The target was the archaeal VapC9 PIN-like domain-containing protein.

Target sequence: MATHRIRNTEVRTSSTGLLVLLDTSFVLTCLRQRLDYEPALQELLHTRVSVAIIDGVMLELQRLARVGKWNTSSLARIALDIVARGAIELVDTPLGVPDTDTSLLTFALGTRRETAIATVDSDLRRLLGLNGLTVISPRSHSKLTVFRGSRFRPL

Starting minibinder sequence: DEERRAYELYQIMFSTALGLKSKGARFYANALIKRLKEEGEDKLAEIAKKAYKEALEEYKKEKQ

Computed backbone of the complex, before any changes:
Amino acid sequence: MATHRIRNTEVRTSSTGLLVLLDTSFVLTCLRQRLDYEPALQELLHTRVSVAIIDGVMLELQRLARVGKWNTSSLARIALDIVARGAIELVDTPLGVPDTDTSLLTFALGTRRETAIATVDSDLRRLLGLNGLTVISPRSHSKLTVFRGSRFRPL
Amino acid sequence: DEERRAYELYQIMFSTALGLKSKGARFYANALIKRLKEEGEDKLAEIAKKAYKEALEEYKKEKQ
Repeated sequence: MATHRIRNTEVRTSSTGLLVLLDTSFVLTCLRQRLDYEPALQELLHTRVSVAIIDGVMLELQRLARVGKWNTSSLARIALDIVARGAIELVDTPLGVPDTDTSLLTFALGTRRETAIATVDSDLRRLLGLNGLTVISPRSHSKLTVFRGSRFRPL
Repeated sequence: DEERRAYELYQIMFSTALGLKSKGARFYANALIKRLKEEGEDKLAEIAKKAYKEALEEYKKEKQ
């Protein structure tokens, strides 16, 4: 019988459900498309989710709100309002991480929370998947898709 | 299988280090190597170091 592996007993500990880390481009894309990502994530993943951004993404949104082109700046301000209302959790990452992609990758690998990452960046998606992480991306109008990572996870 | 684990670790470190910016690659590699040493996996830590160094050399070739 092909692929008759019993479900892996990998330990994925979560006290509050699946953590979904949103990157800047994902948030702005969802706002631009008027995609209500939290219900879409829960439907796609068949579980309750906690949506969050890391501090590097928060800083990127703040910069775009301040100096971005008008349309992007407007969307970034909406995103910041959503964070301020508590609808997106802000997650702190270790000091000294040199860039947001590295911060997303290393935080997700180091946490004991079951975690997925939402991004539109295909290069980042490839690196996250190589490291065994689940990635969500927008597919088309009001639709998301999931990419499961490899079974080997280095951290 | 220890040999498969070493092979997979080498490939993951090499490909990840090549795909990140140089400072990010260093941060990732240091974190992984530190974790392996803390777990007593000195042999795997050396494999990760080798993969990182080879990724840096490959990165330099691509920039030329």

All structures and effects on binding described here were computed predictions, not measurements.

The first candidate, E8M/I12L/G24Q, was predicted to bind far worse than the starting design. On the binder's first helix, E8 and I12 had rested against target F152, with I12 also reaching P154, while G24 on the second helix lay near target P98, D99 and T102. The candidate could not be placed reliably on the target, and no single substitution could be blamed.

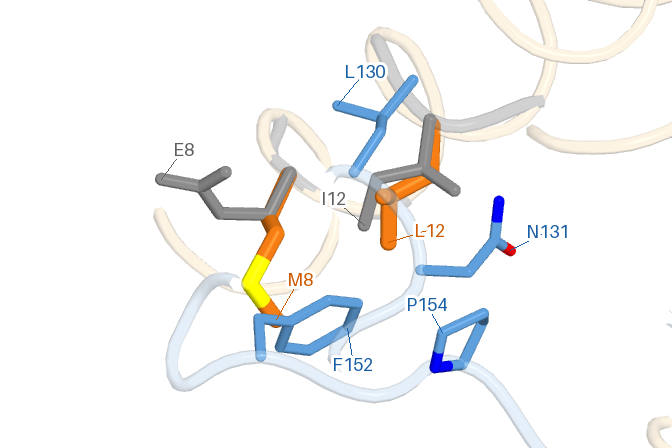
I12L and E8M overlaid on the earlier pose near target L130, N131, F152 and P154, with old side chains gray, new ones orange and target residues blue. The close-ups each come from a single predicted structure, whose polar contacts are dashed; some don't hold up in repeat predictions, and the text doesn't count them.

Against the starting design, E8K was predicted to leave a much poorer binder. Reversing the charge beside target F152 was enough to leave the model without a dependable binding arrangement. The lost contact with an uncharged ring did not explain so large an effect.

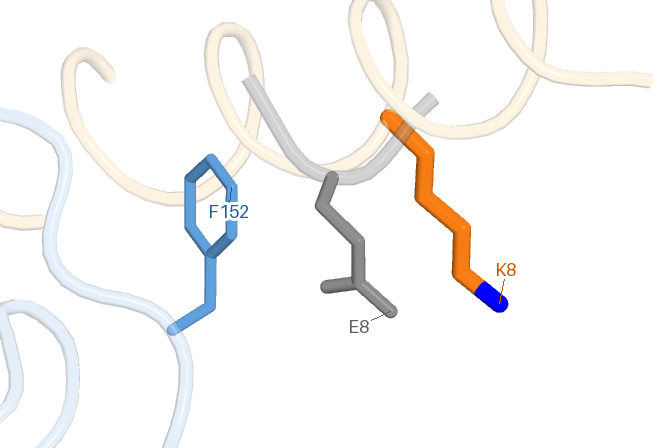
E8K overlaid on the earlier pose beside target F152.

The computed verdict on T16I/Y28E/L32M was greatly reduced binding. Binder T16 and Y28 had both hydrogen-bonded to target N131, Y28 had also lain against L105 and T106, and binder L32 had covered P154 and L155. No convincing complex emerged. Removing a hydroxyl and trading an aromatic ring for a charge plausibly undermined the grip around N131.

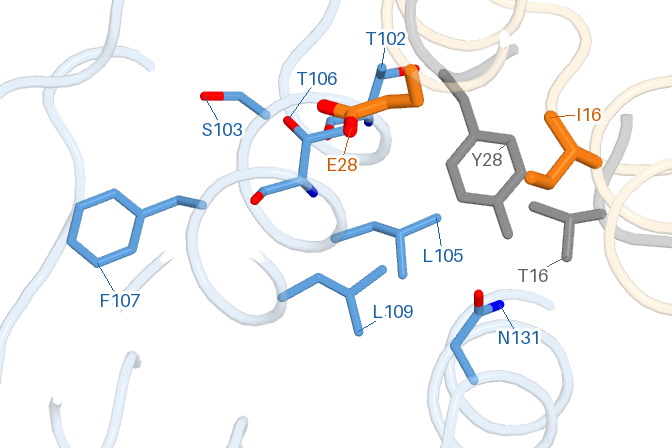
Y28E and T16I overlaid on the earlier pose near target L105, T106, L109 and N131.

With I12L/L20I/L32K in place, the starting design remained by far the better predicted binder. Binder L12 kept target F152 but exchanged P154 for L130 and N131. In the binder's loop, I20 only grazed target L127, where leucine had sat firmly, and K32 merely brushed L155. Binder S22 gained a hydrogen bond to target D99, but binder R5 and R35 let go of F152 and L155, suggesting a looser hold on the target's C-terminal tail.

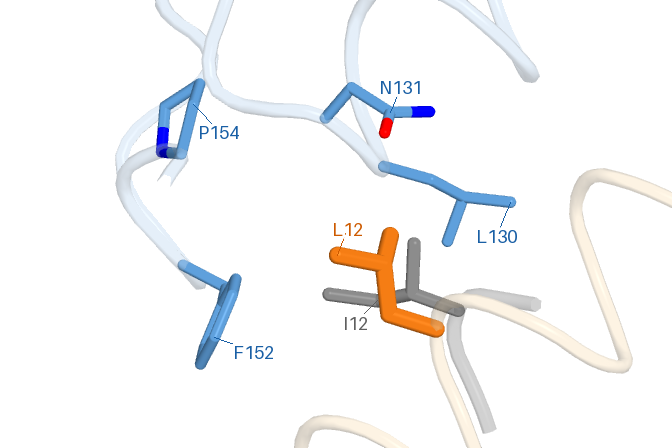
I12L with target L130, N131, F152 and P154.

L9K/L20A/Y28H was predicted to make a much weaker binder than the starting design, and its position on the target was uncertain. It put a charge at binder position 9, near target F152 and P154, and shrank the side chains that had met L127 and N131. Lost hydrophobic contact was a possible cause.

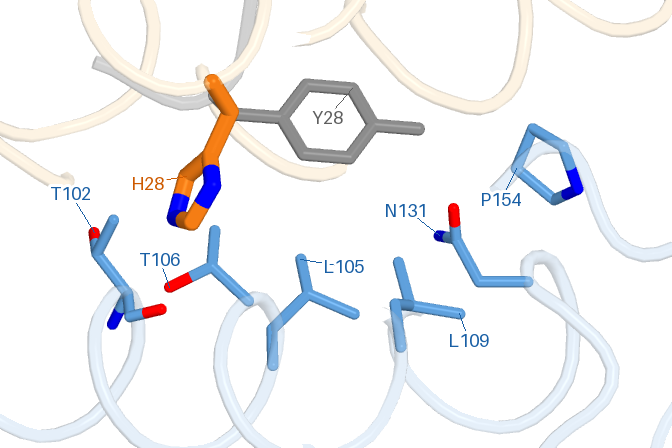
Y28H overlaid on the earlier pose near target L105, T106 and N131.

For A31V, the prediction was improved binding over the starting design. Alanine on the binder's second helix had made no consistent contact, whereas valine just reached target T106, and binder L9 settled against target P154. The larger hydrophobic side chain may have begun to fill a gap. This candidate became the best design so far and the base for the next substitutions.

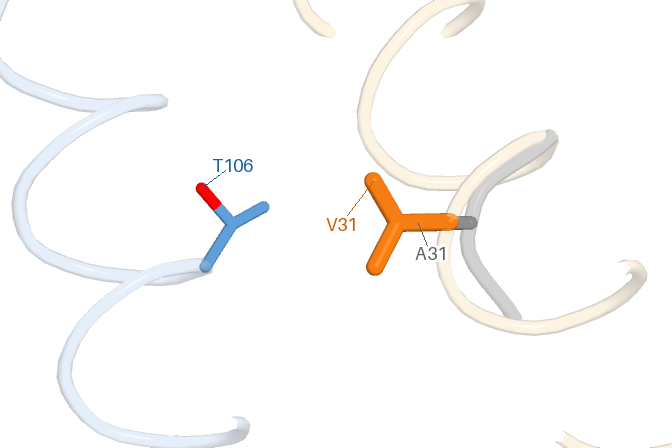
A31V beside target T106.

Adding R5E left the best design so far well ahead in predicted binding. Neither arginine nor glutamate at this first-helix position held a lasting contact in this background, yet the binder moved. Its Y10 met target P154 and its I12 turned from P154 to L130, while the contact of binder E8 with F152 and the hydrogen bond from binder T16 to N131 disappeared. The effect appeared to be indirect.

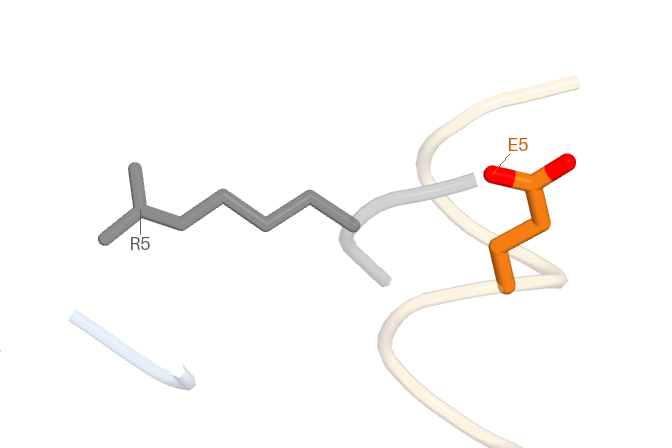
R5E, with the old binder overlaid on the new pose and no target residue close enough to draw.

Compared with the best design so far, L32R was predicted to give a poorer binder. Arginine left target P154 and L155 to lie along L109 and hydrogen-bond to N131. Binder L36 and E39 picked up the two tail residues and binder R35 bonded to the backbone of L109, but binder I12 lost P154. The new polar contacts apparently did not make up for leucine's fit against the nonpolar tail.

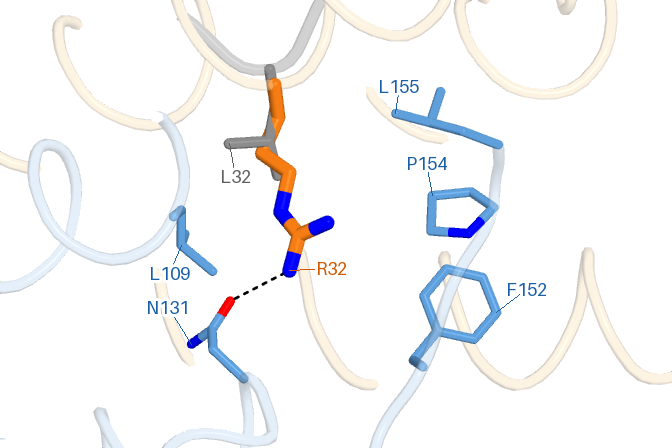
L32R with target L109, N131, F152, P154 and L155.

The modelled result of L44Y was sharply reduced binding. This position on the binder's third helix had no stable target contact with either side chain. Even so, the binder was repositioned: its L9 and I12 left target P154, and its I12 and M13 met L130. The bulkier ring may have disturbed the binder's own helix packing.

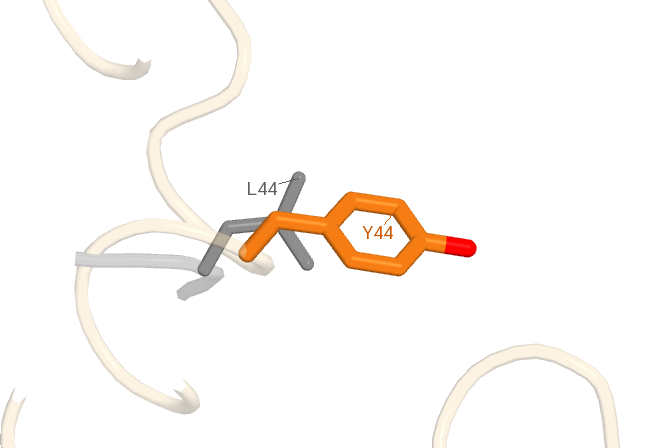
L44Y, with no target residue close enough to draw.

When Y28F was introduced, the best design so far remained much the better binder in the prediction. Phenylalanine kept the contacts with target L105, T106 and N131 and added L109, but could not hydrogen-bond to N131. The first helix slid, drawing binder L9 and I12 off target P154 and bringing binder T16 to R126 and L127. As only a hydroxyl had been removed, its bond probably helped hold the binder in register.

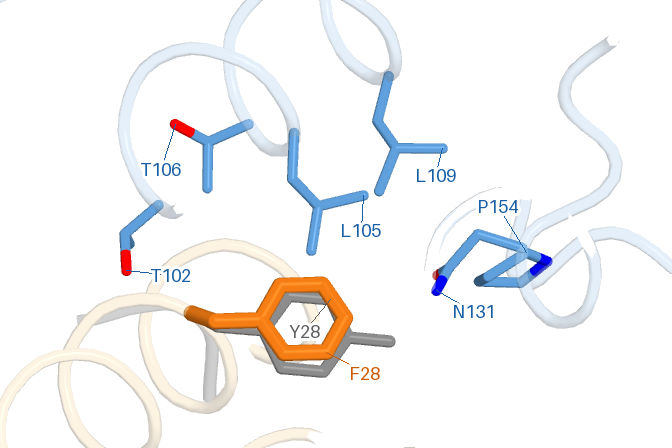
Y28F with target L105, T106, L109 and N131.

E8D/L32P/L36F was predicted to leave a far poorer binder than the best design so far, with no trustworthy docking. It shortened the binder's side chain at target F152 and replaced the leucines near P154 and L155. Proline within the second helix was a likely culprit because it disrupts backbone hydrogen bonding, but it was not tested alone.

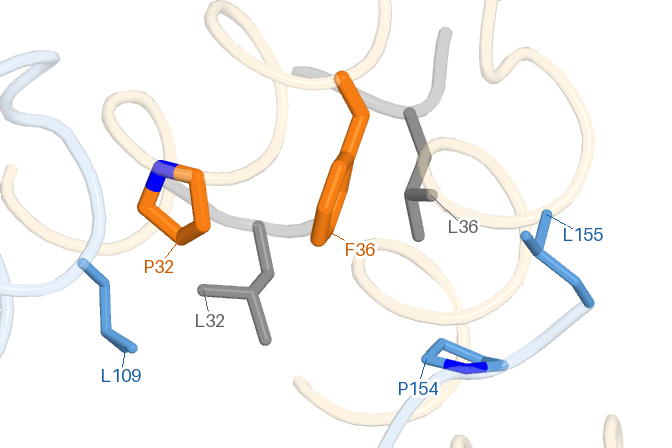
L32P and L36F with target L109, P154 and L155.

The predicted verdict on K23S/G24L/Y28T was much weaker binding. Binder S23 traded lysine's contact with target P98 for hydrogen bonds to D99 and T102, and L24 reached T102, L105 and L127. Binder T28 touched target L105 and L109 but lost T106 and the bond to N131. The first helix again moved from target P154 toward L130, consistent with a need for tyrosine at position 28.

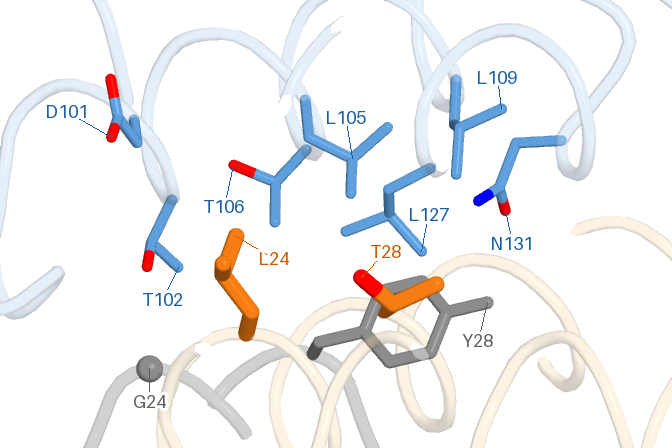
Y28T and G24L with target T102, L105, L109, L127 and N131.

With K23E/F27Y/V31F, the best design so far was outperformed as a predicted binder. On the second helix, E23 still lay against target P98, and Y27 kept phenylalanine's contacts with V97, P98, T102 and T106. Where valine had only skimmed target T106, F31 spanned T106, L109 and L155. That bridge between a target helix and the tail was the most visible gain, although the three substitutions were not separated. All were carried forward in the new best design so far.

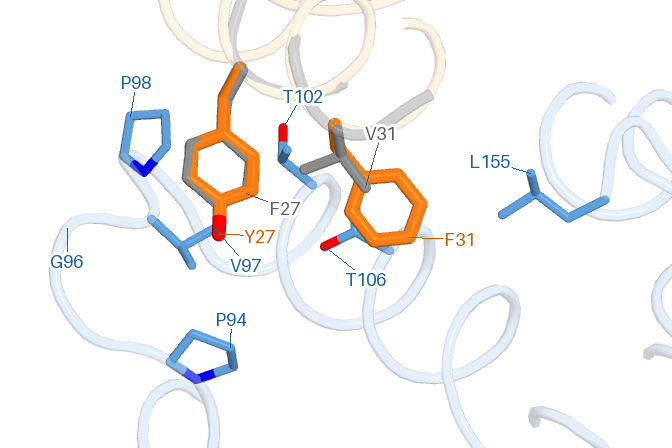
F27Y and V31F with target V97, P98, T102, T106 and L155.

Against this new best design so far, E8I/S15E/L36M was predicted to leave binding about unchanged. Binder I8 still met target F152, so glutamate was not essential there in this combination. Binder E15 formed a salt bridge with target R126, and M36 touched P154 instead of L155. The added charge pair brought no evident net benefit, and the substitutions were not kept.

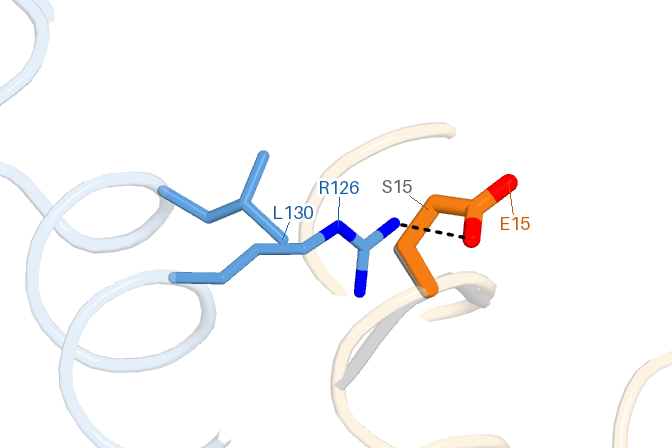
S15E with target R126 and L130.

The computed outcome of L9W/G24N/L32I was a large loss of binding. Binder W9 left target P154 for L130, S150, R151 and F152, and hydrogen-bonded to the backbone of L130. Binder N24 bonded to target D99, but I32 gave up P154 and L155 for faint contact with L109 and N131. In the altered arrangement, binder E8 and I12 also lost the tail, and the new contacts seemed a poor replacement.

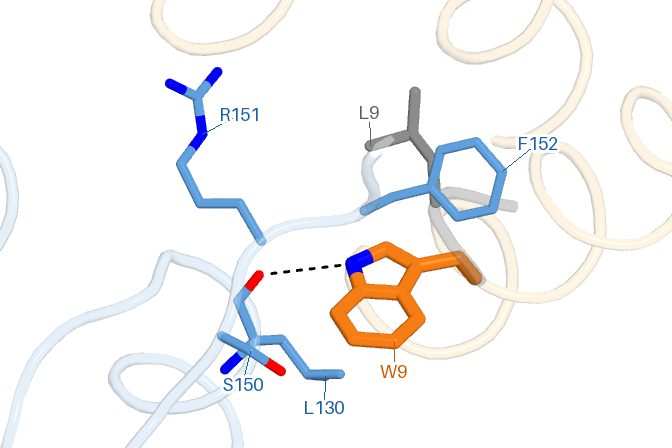
L9W near target L130, S150, R151 and F152, with the old binder overlaid on the new pose.

After R5Q/S15K/E23I, the best design so far was still much the stronger predicted binder. In this background binder R5 had rested on target F152, a contact glutamine did not keep. Binder K15 made no lasting contact, while I23 stayed on target P98. The first helix swung toward target L130, taking binder I12 off F152 and P154. Losing R5 may have contributed, as might placing a lysine near target R126.

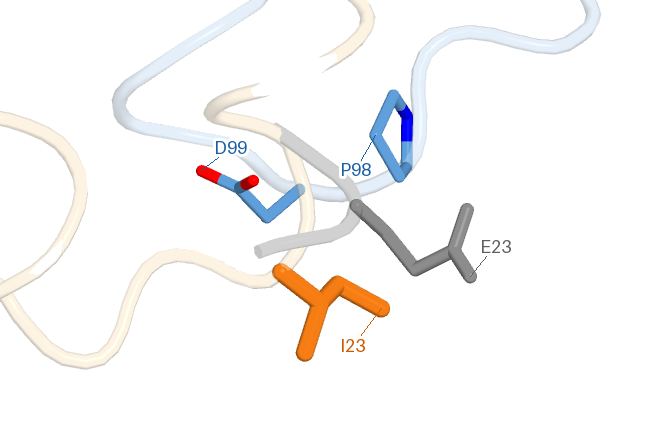
E23I with target P98 and D99.

Relative to the best design so far, I12E was predicted to yield a poorer binder. Glutamate abandoned target F152 and P154 for L130 and a salt bridge with R126. As the binder moved, its Y10 took over P154, but its T16 lost the bond to N131 and its F31 lost L155. A charged side chain seemed ill suited to the nonpolar site isoleucine had occupied.

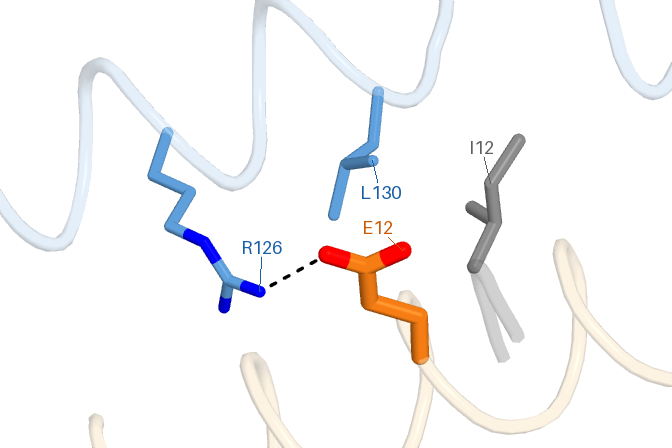
I12E near target R126 and L130, with the old binder overlaid on the new pose.

For F31Y, the predicted verdict was essentially unchanged binding. Tyrosine still joined target T106 and L155, though it no longer lay against L109. Either aromatic ring appeared able to span this gap, and phenylalanine was retained.

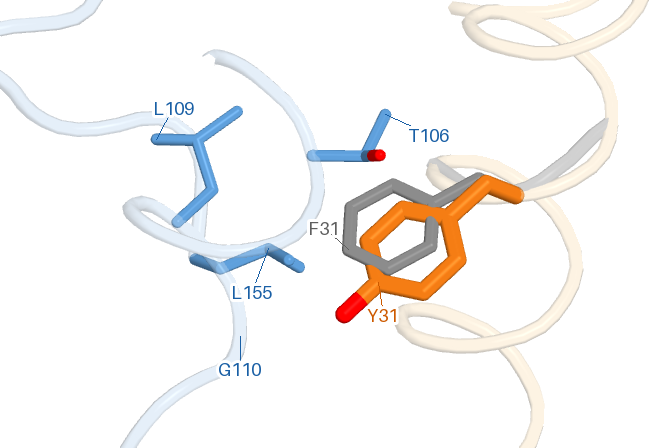
F31Y with target T106, L109, G110 and L155.

With I12Y, the best design so far remained the better predicted binder. Like glutamate, tyrosine left target F152 and P154 for L130. Binder Y10 again moved onto P154, and the bond from binder T16 to N131 was lost. The ring was probably too bulky for the site, suggesting that shape mattered as well as hydrophobicity.

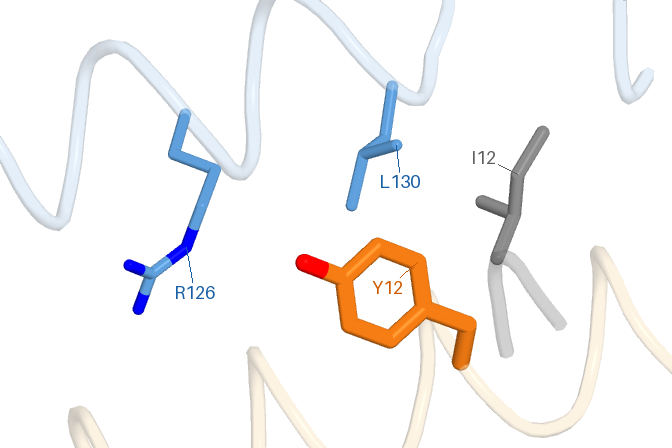
I12Y near target R126 and L130, with the old binder overlaid on the new pose.

The best design overall carried K23E/F27Y/A31F, with position 31 reached by way of valine. It had a confidently modelled interface and was predicted to bind far better than the starting design.

Final sequence: DEERRAYELYQIMFSTALGLKSEGARYYANFLIKRLKEEGEDKLAEIAKKAYKEALEEYKKEKQ

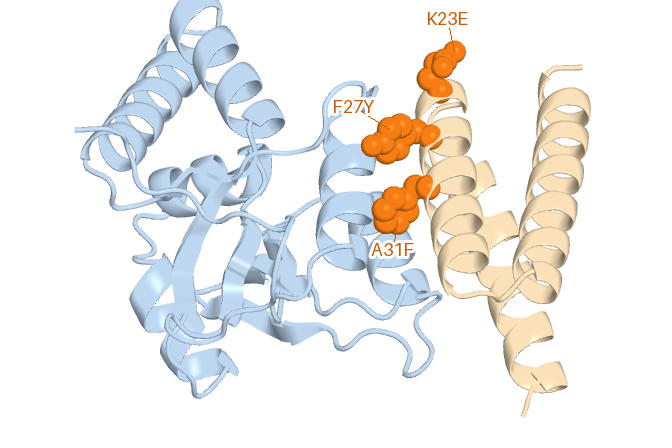
The final complex, with the target pale blue, the binder pale orange and side chains that differ from the start as orange spheres.

Overall, the predictions favored a binder that held the target's helical face and its C-terminal tail together. On the face, that meant an aromatic ring at binder position 27 over target V97, P98, T102 and T106, binder L20 against L127, and hydrogen bonds from binder T16 and Y28 to N131. The tyrosine hydroxyl at 28 appeared especially important. Phenylalanine or tyrosine at binder position 31 linked target T106 to L155.

On the tail, the predictions favored medium-sized aliphatic side chains: binder I12 against target F152 and P154, L32 against P154 and L155, and L9 and L36 alongside. Binder R5 and E8 flanked F152, and R35 lay against L155.

The changes to avoid were charge reversal at binder position 5 or 8, a charged or bulky residue at 12, arginine at 32, loss of the hydroxyl at 28, and tyrosine at 44, away from the interface. New salt bridges to target R126 brought no predicted gain, and candidates whose first helix drifted from the tail toward target L130 consistently fared worse.